# A minibinder for a Phytophthora SET domain protein

Our target is a SET domain-containing protein from Phytophthora, possibly just one domain of it: MALNHSCLPNVAPSFDPRTRTLAFHAITEIPRGHAVECAYVDLLQTRKRRQSLLAAGFGFDCICGRSLVMEQLMRVVNTKDRGAKQRVARLKKEHENVFNRSDEAQFALYTAEMQLARTQGDWVHVVEAAERLLKIWARSELPANYHTTETLHLQLCLAAKQAGMMTEKARASAQQVATIRRICGYPHPETPIG

Our starting minibinder is: MIVNMVLIILKVRKDGGLEPLFMMRVHADEENVDEVIEEALDFLRENIAPKLIERYGGDLIVDIDQYYDDGRIEKRRRTLAKS

Predicted starting complex, target first:
């Protein structure tokens, strides 16, 4: 079957070590028999279709100036030194045009900011960065129920708890984590969120 | 400390960078997380890696993200397979 690029992935992959199975859980309605089989075959067939399924979490499109800037961001985050926050701010300024024109680059930037804030215990900034990331994800028309949004909602509600900021929005994120986990077929209850 | 989520992101080394190919959630509980991760990596190495190396021609790298109930994230990077 020839598989064309899909605008949205409709399955979320998970691995169960007890059965050694890789399962694909429907995250949107799938017409009977077609989309599920295509997603399974897509995982192994074309880079473009598979990249759409995998990159729904990141939106990466490599081999350009965006990739180089995003690699620099990752290096800064991984160095763990005192100047990392200033270097991220410098990269943001130096490559403002890239970040202004690319949701992928913005996503990488705020992910880096979120990770640095977390290592510094700046839980307010973690919440703010997670909110920005969720907004970018939503305006990129990517699926609302996916591993990436699960991680963002989880980071948001955990950071809000650490900061004493369990607002209505933070509680909604905790509920969204539970919802995504049910949709993605998590076999056991997760630890309570919030 | 309780692990809330484990994500494995499979990437291929290509043209001076890493390109993501595959992301999966791994079902784990806190007492056997390391064993579960190794089982997942063995599964990928045995069943997925050979086809991806043949198709893309580069080393396969995995990022492993462990999320804890206090908000901590432990991130590791490993070589899954060399081309």
């Amino acid at each position: 079957m020839a598989l064309n690029h899909s605008c949205l992935p409709n399955v979320a992959p998970s691995f169960d070590p007890r059965t050694r199975t890789l399962a694909f859980h429907a995250i949107t309605e799938i017409p009977r028999g077609h989309a599920v089989e295509c997603a399974y075959v897509d995982l192994l067939q074309t880079r473009k279709r598979r990249q759409s399924l995998l990159a729904a979490g990141f939106g990466f499109d490599c081999i350009c100036g965006r990739s180089l800037v995003m690699e620099q961001l990752m290096r800064v985050v991984n160095t763990k030194d005192r100047g990392a926050k200033q270097r991220v701010a410098r990269l943001k300024k130096e490559h403002e045009n890239v970040f202004n024109r690319s949701d992928e680059a913005q996503f990488a930037l705020y992910t880096a900011e979120m990770q640095l804030a977390r290592t510094q215990g700046d839980w307010v900034h973690v919440v703010e960065a997670a909110e920005r990331l969720l907004k970018i994800w939503a305006r990129s028309e990517l699926p609302a129920n996916y591993h990436t949004t699960e991680t963002l909602h989880l980071q948001l509600c955990l950071a809000a708890k650490q900061a004493g900021m369990m607002t209505e929005k933070a509680r909604a994120s905790a509920q969204q984590v539970a919802t995504i986990r049910r949709i993605c077929g998590y076999p056991h209850p997760e630890t309570p969120i919030g | 400390m309780i692990v809330n989520m484990v994500l494995i992101i499979l990437k291929v080394r290509k043209d001076g960078g890493l390109e993501p190919l595959f992301m999966m959630r791994v079902h784990a509980d806190e007492e056997n997380v390391d064993e579960v991760i190794e089982e997942a990596l063995d599964f990928l190495r045995e069943n997925i890696a050979p086809k991806l190396i043949e198709r893309y021609g580069g080393d396969l790298i995995v990022d492993i993200d462990q999320y804890y109930d206090d908000g901590r994230i432990e991130k590791r990077r490993r070589t899954l397979a060399k081309s």

Every structure here is predicted, and every verdict on binding is computed from those structures rather than measured.

## The binder's strands and helix

We begin with Val26→Phe + Tyr56→Gln + Tyr68→His. In the binder, loop residue Val26 rests on target Phe15, helical Tyr56 meets target Arg47 and hydrogen-bonds to target Arg50, and Tyr68 on strand 3 grazes target Leu158. Swap these in and the predicted binding ends up weaker. The mutant has no reliable placement, so we cannot single out a culprit. The starting design remains our reference, the design we build on and compare against.

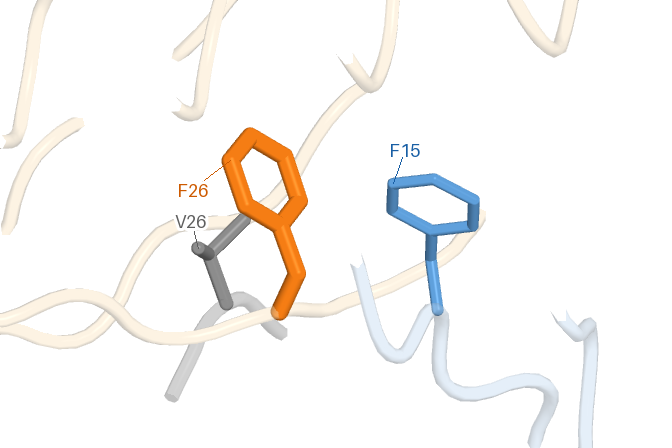
Val26→Phe beside target Phe15, with the old side chain in gray, the new one in orange and the target in blue. These views use one predicted model apiece and draw its polar contacts as dashes; the description keeps to bonds found in a majority of the models.

Next comes Met5→Lys + Glu39→Ile + Ile73→Val. Met5 on strand 1 lies against target Glu150 and Thr151, helical Glu39 forms a salt bridge with target Arg20, and Ile73 on strand 4 touches target Gln155. The prediction reads: probably a better binder, and our new reference. In a shifted pose, Lys5 pairs with target Glu150 and hydrogen-bonds to target Thr151, Tyr186 and the His147 backbone. Ile39 covers target Phe15 and Pro17, while Val73 has no steady partner. Both charge pairing and nonpolar contact may help, but we cannot divide the credit.

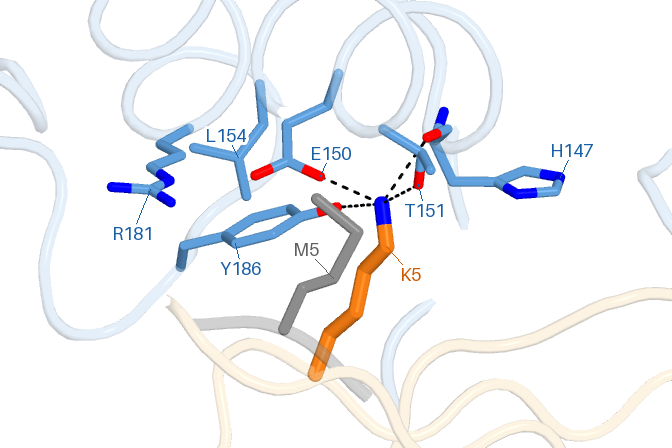
Met5→Lys among target His147, Glu150, Thr151 and Tyr186.

Now take Lys5→Arg, which keeps the positive charge facing target Glu150. As a variant of the reference, it is predicted to be a far weaker binder, and we keep lysine. No dependable pose emerges. Perhaps arginine's broad, flat tip cannot fit where lysine's small amino group makes its hydrogen bonds.

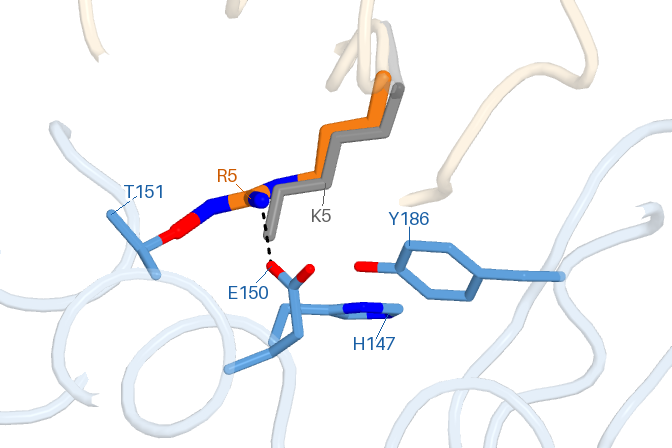
Lys5→Arg with target His147, Glu150, Thr151 and Tyr186.

Consider Phe22→Tyr + Ile48→Ala + Arg72→Gly. Phe22 on strand 2 nestles among target Pro13, Leu22, Tyr40 and Leu44. Helical Ile48 also meets target Tyr40, and Arg72 on strand 4 brushes target Arg118. On this prediction, the replacements would make binding far weaker, so we drop them. With no trustworthy pose, we can only suspect a buried hydroxyl, lost packing or a strand loosened by glycine.

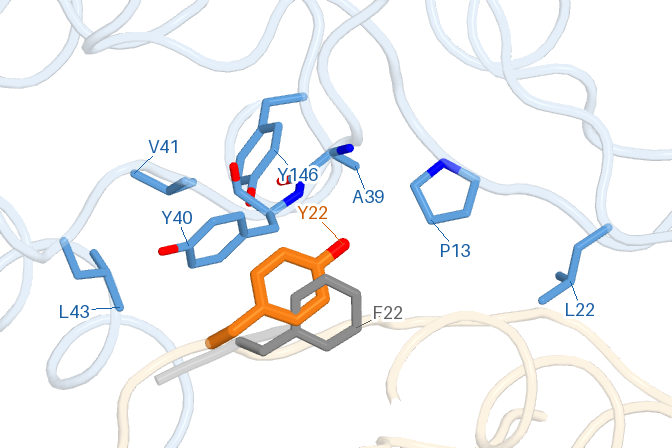
Phe22→Tyr near target Pro13, Leu22 and Tyr40.

Tyr67→Phe removes a hydroxyl from a strand 3 ring that leans on target Thr151. Swap it in and the modelled binding ends up much like that of the reference, which we retain. The ring still meets Thr151 and reaches target Phe58, while binder Asp69 loses its salt bridge to target Arg181. The hydroxyl seems dispensable here.

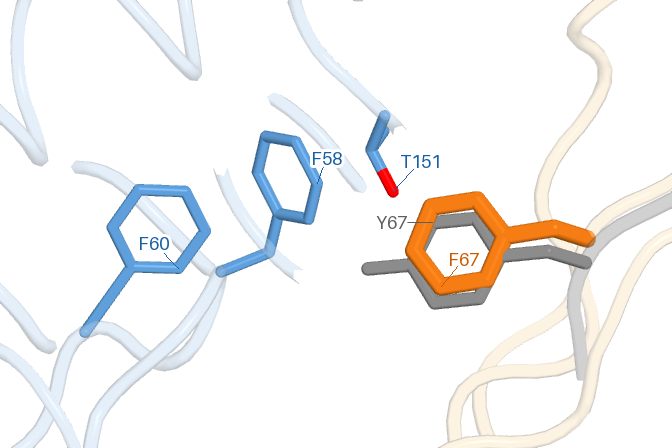
Tyr67→Phe with target Phe58, Phe60 and Thr151.

On the helix, Arg55→Ile replaces a long, charged side chain lying against target Gln45. The computed verdict is probably a worse binder, so arginine stays. Isoleucine only skims target Leu44, and salt bridges vanish between binder Asp69 and target Arg181 and between binder Arg77 and target Asp61. Those losses may outweigh the relief of a repulsion between binder Asp63 and target Asp61.

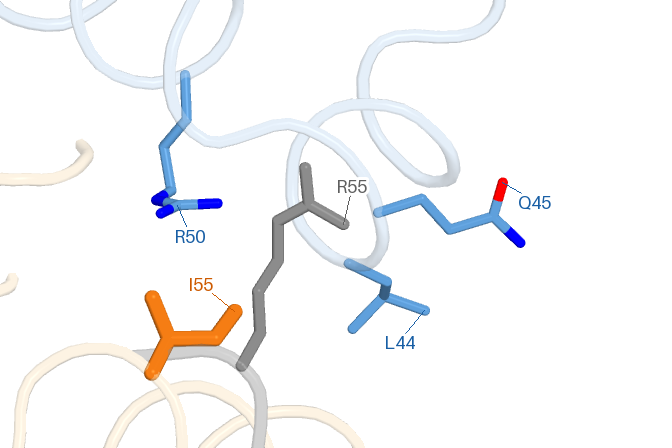
Arg55→Ile near target Leu44, Gln45 and Arg50.

## Strand 2 and the neighbouring strand 1

What about Arg25→Pro? On strand 2, Arg25 pairs its backbone with target Pro13 and Phe15. It also touches target Ser14 and Tyr186 and hydrogen-bonds to the backbone of target Cys184 and Gly185. As a variant of the reference, this is a stronger predicted binder, and we carry it forward.

Proline has no backbone NH to donate, and the bond to target Pro13 goes. In the shifted pose, it keeps the bond to target Phe15 and sits against target Ser14, His147 and Tyr186, while binder Asn4 and Lys5 reach target Leu154. A compact, rigid residue may let the strands settle more favorably.

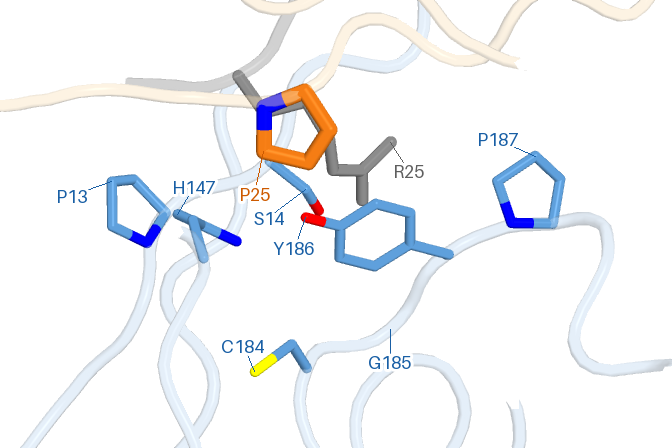
Arg25→Pro among target Pro13, Ser14, His147 and Tyr186.

Pro25→Phe puts an aromatic ring into that same spot beside target Ser14, His147 and Tyr186. On this prediction, binding would be far weaker, so proline stays. The backbone bond to target Pro13 returns, but the ring trades target His147 for Pro187, and binder Asn4 and Lys5 leave target Leu154. The extra bulk plausibly disturbs the neighbouring strand.

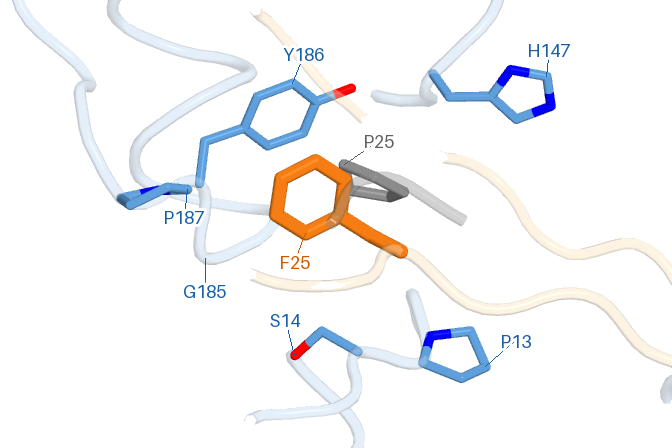
Pro25→Phe with target Ser14, His147, Tyr186 and Pro187.

Ile2→Lys changes a loop residue near the binder's N-terminus that has no lasting contact with the target. Swap it in and we end up with a stronger predicted binder, which becomes the reference. Lys2 finds no steady partner either, although binder Phe22 gains target Pro13 and binder Met23 gains target Tyr146. The contacts offer no direct explanation.

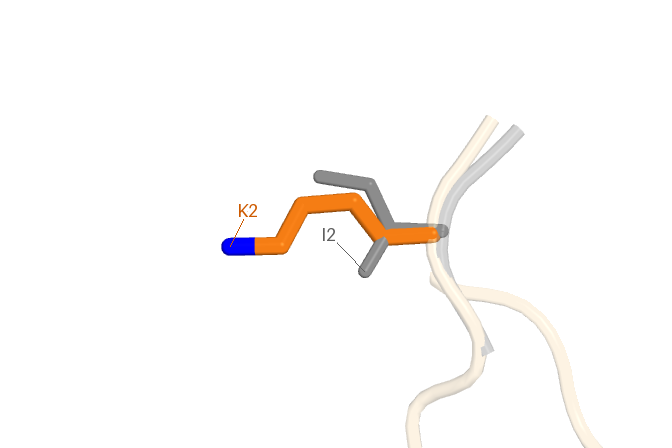
Ile2→Lys, with no target residue close enough to draw.

Now we try Glu19→Met + Pro25→Met, both on strand 2. Glu19 has no regular partner, while Pro25 sits against target Ser14, His147 and Tyr186. The prediction says probably a much worse binder, and we keep neither replacement. Met19 just grazes target Asp61. Met25 keeps proline's neighbours and restores the bond to target Pro13, but the pose moves and binder Tyr67 loses target Leu154 and Gln155. Losing proline is the likelier cause, though this mutant does not isolate it.

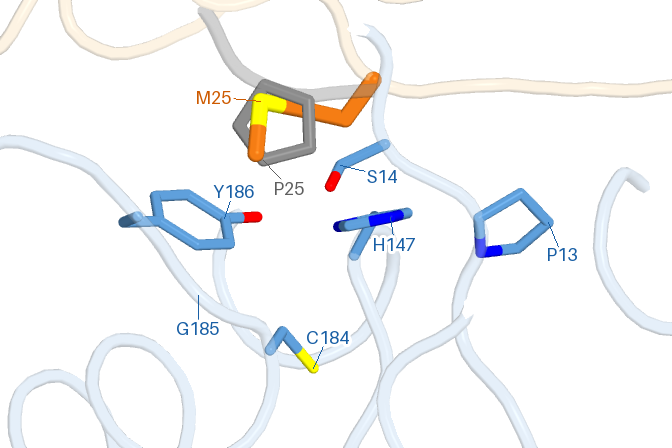
Pro25→Met beside target Pro13, Ser14, His147 and Tyr186.

In Leu7→Pro + Lys75→Asn, we replace a strand 1 leucine that lightly brushes target Thr151 and a strand 4 lysine close to the like-charged target Arg118. This variant is expected to bind more weakly than the reference, so we set it aside. Pro7 contacts target Thr151 and Leu154, and Asn75 has no steady partner. As the pose shifts, binder Lys5 loses its bonds to target Glu150 and Thr151. Proline may distort this strand, at a cost greater than any relief of repulsion.

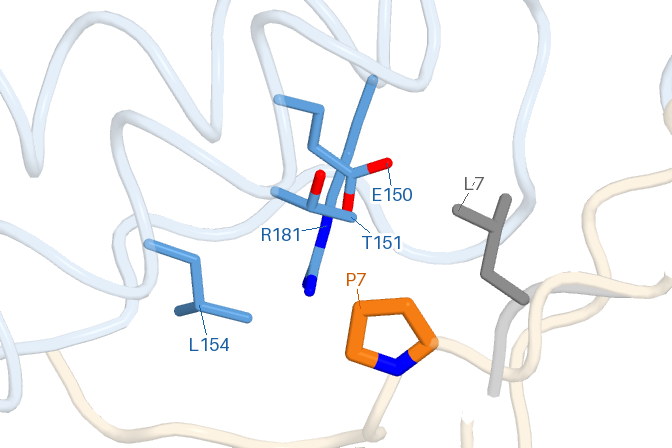
Leu7→Pro near target Glu150, Thr151 and Leu154, with the old binder laid onto the new pose.

Pro25→Lys offers a flexible, charged chain where proline meets target Ser14, His147 and Tyr186. On this prediction, it would make binding far weaker, and the reference stands. Of those neighbours, lysine keeps only His147. The backbone bond to target Pro13 returns, but the binder shifts and its Tyr67 again leaves target Leu154 and Gln155. Every longer residue tried here makes that extra bond, so shape or rigidity seems to matter more.

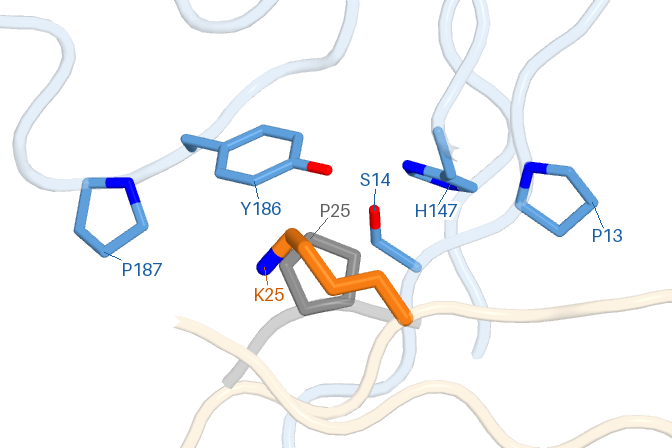
Pro25→Lys with target Pro13, Ser14, His147 and Tyr186.

## The target's helices and its Phe15 patch

Take Asn4→Gln + Met23→Ala. On strand 1, Asn4 touches target Leu154 and hydrogen-bonds to target Arg181. On strand 2, Met23 lies against target Phe58, Tyr146 and His147. Swap both in and the modelled binding ends up stronger, so we adopt the pair. Gln4 keeps its partners, reaches target Pro192 and adds a backbone hydrogen bond to target Arg181. Ala23 retains only target His147, whose backbone again bonds to binder Lys5. Longer reach at one site and less crowding at the other are both possible reasons.

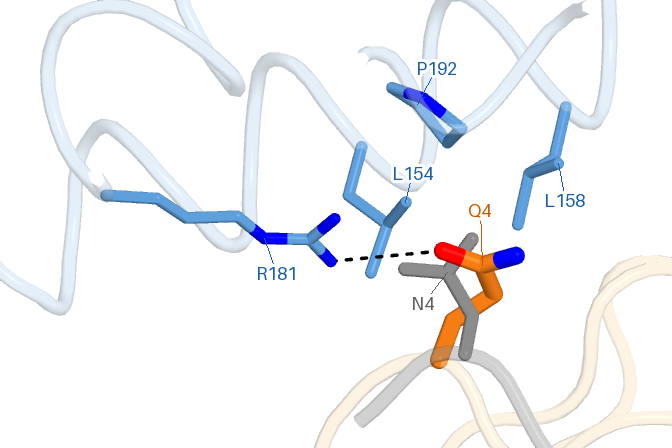
Asn4→Gln among target Leu154, Leu158, Arg181 and Pro192.

On the binder's helix, Phe43→Gln replaces a ring resting on target Phe15 and Leu22. The computed reading is probably a far worse binder, and we keep phenylalanine. Glutamine touches the same residues, but a polar amide is presumably a poor cover for this greasy patch. Further away, binder Gln4 and Lys5 also lose some of their hydrogen bonding.

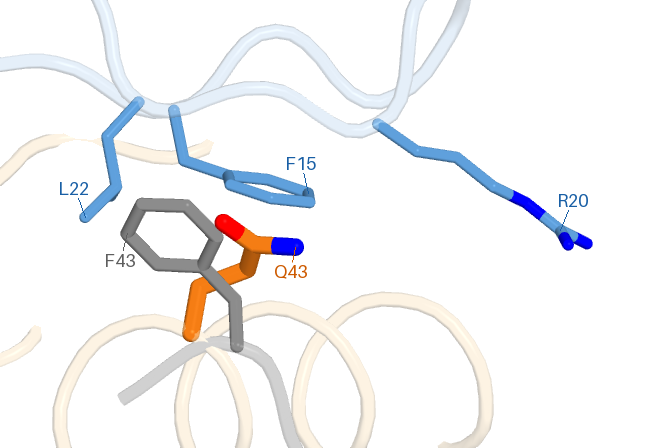
Phe43→Gln beside target Phe15, Arg20 and Leu22.

Leu7→Met alters a strand 1 residue that now leans on target His147. As a variant of the reference, it is predicted to be about equally effective, so leucine stays. Methionine keeps that contact in a shifted pose. Binder Ala23 gains a backbone hydrogen bond to target His147, while binder Pro20 loses target Val41. Either nonpolar chain appears to serve.

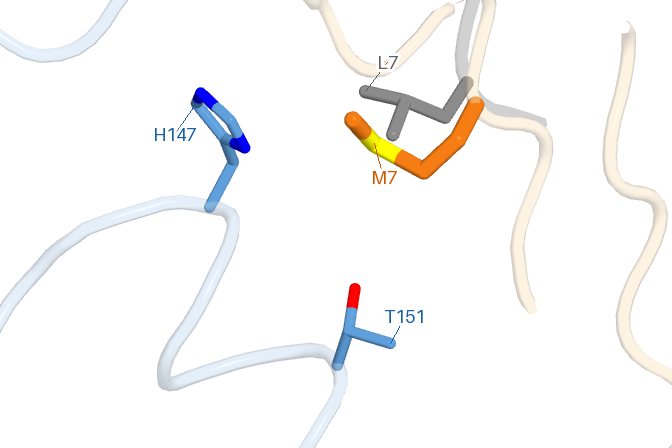
Leu7→Met with target His147 and Thr151.

Next is Lys11→Tyr + Tyr67→Asn + Lys75→Glu. Lys11 on strand 1 has no steady partner, Tyr67 spans target Thr151, Leu154 and Gln155, and Lys75 sits near target Arg118. On this prediction, binding would be far weaker, so none is carried forward. Tyr11 stays unengaged, Asn67 touches target Leu154 and hydrogen-bonds to target Gln155, and Glu75 forms salt bridges with target Lys80 and Arg118. Yet the pose moves, and binder Phe22 loses target Pro13 and Leu22. Lost aromatic packing may outweigh the new polar bonds, though we cannot blame any one replacement.

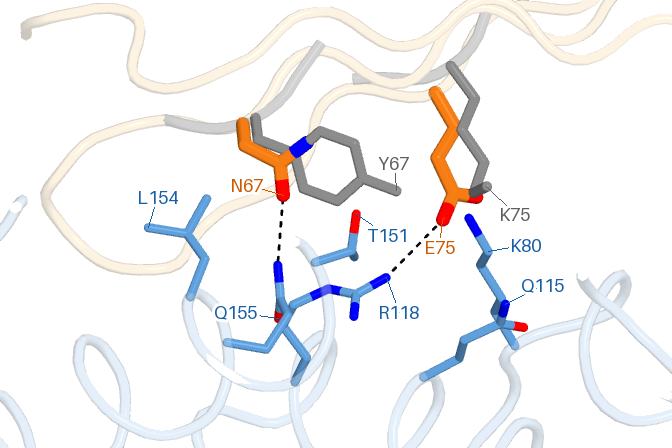
Tyr67→Asn + Lys75→Glu near target Lys80, Arg118, Thr151, Leu154 and Gln155.

Met24→Phe enlarges a strand 2 side chain lying on target Phe15 and Leu22. Swap it in and predicted binding ends up about the same, leaving the reference unchanged. The ring keeps both partners and adds target Pro13, while binder His27 loses target Asp16. Methionine apparently covers this surface well enough.

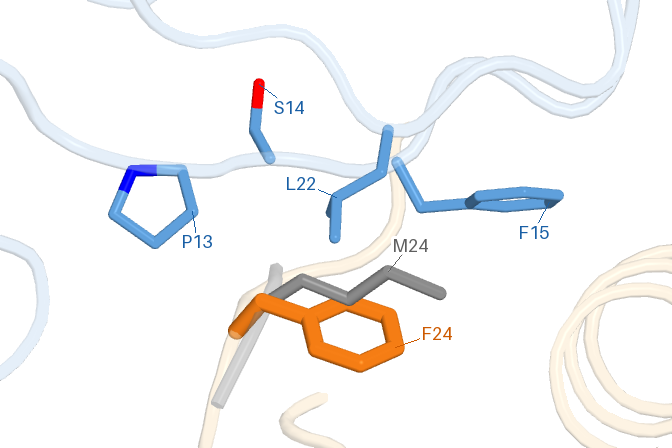
Met24→Phe with target Pro13, Ser14, Phe15 and Leu22.

## The whole interface

Our best design carries Ile2→Lys + Asn4→Gln + Met5→Lys + Met23→Ala + Arg25→Pro + Glu39→Ile + Ile73→Val. Its interface is confidently modelled, and it is predicted to bind far better than the starting design.

Its sequence is: MKVQKVLIILKVRKDGGLEPLFAMPVHADEENVDEVIEIALDFLRENIAPKLIERYGGDLIVDIDQYYDDGRVEKRRRTLAKS

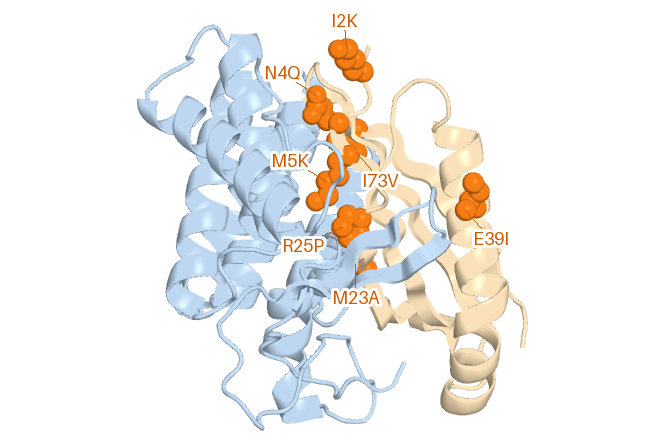
The final complex, with the target in pale blue, the binder in pale orange and side chains that differ from the start as orange spheres.

So what does this target want? Over its Pro13, Phe15, Pro17 and Leu22, the predictions favor nonpolar cover, supplied by binder Phe22, Ile39, Phe43 and either methionine or phenylalanine at 24. Binder positions 25 and 27 pair their backbones with target Phe15, and proline is favored at 25 over every longer residue tried.

Along the target helix bearing His147, Glu150 and Leu154, they favor lysine at binder position 5, leucine or methionine at 7, and an aromatic ring at 67. Binder Gln4, bonded to target Arg181, is favored together with a small Ala23. Binder Lys2 also helps, for reasons the contacts leave open.

The predictions argue against arginine at 5, long side chains at 25, glutamine at 43 and isoleucine at 55. Less certainly, because other replacements came with them, they disfavor proline at 7 and asparagine at 67. In these models, an added hydrogen bond or salt bridge is a poor bargain when the binder gives up packing elsewhere to make it.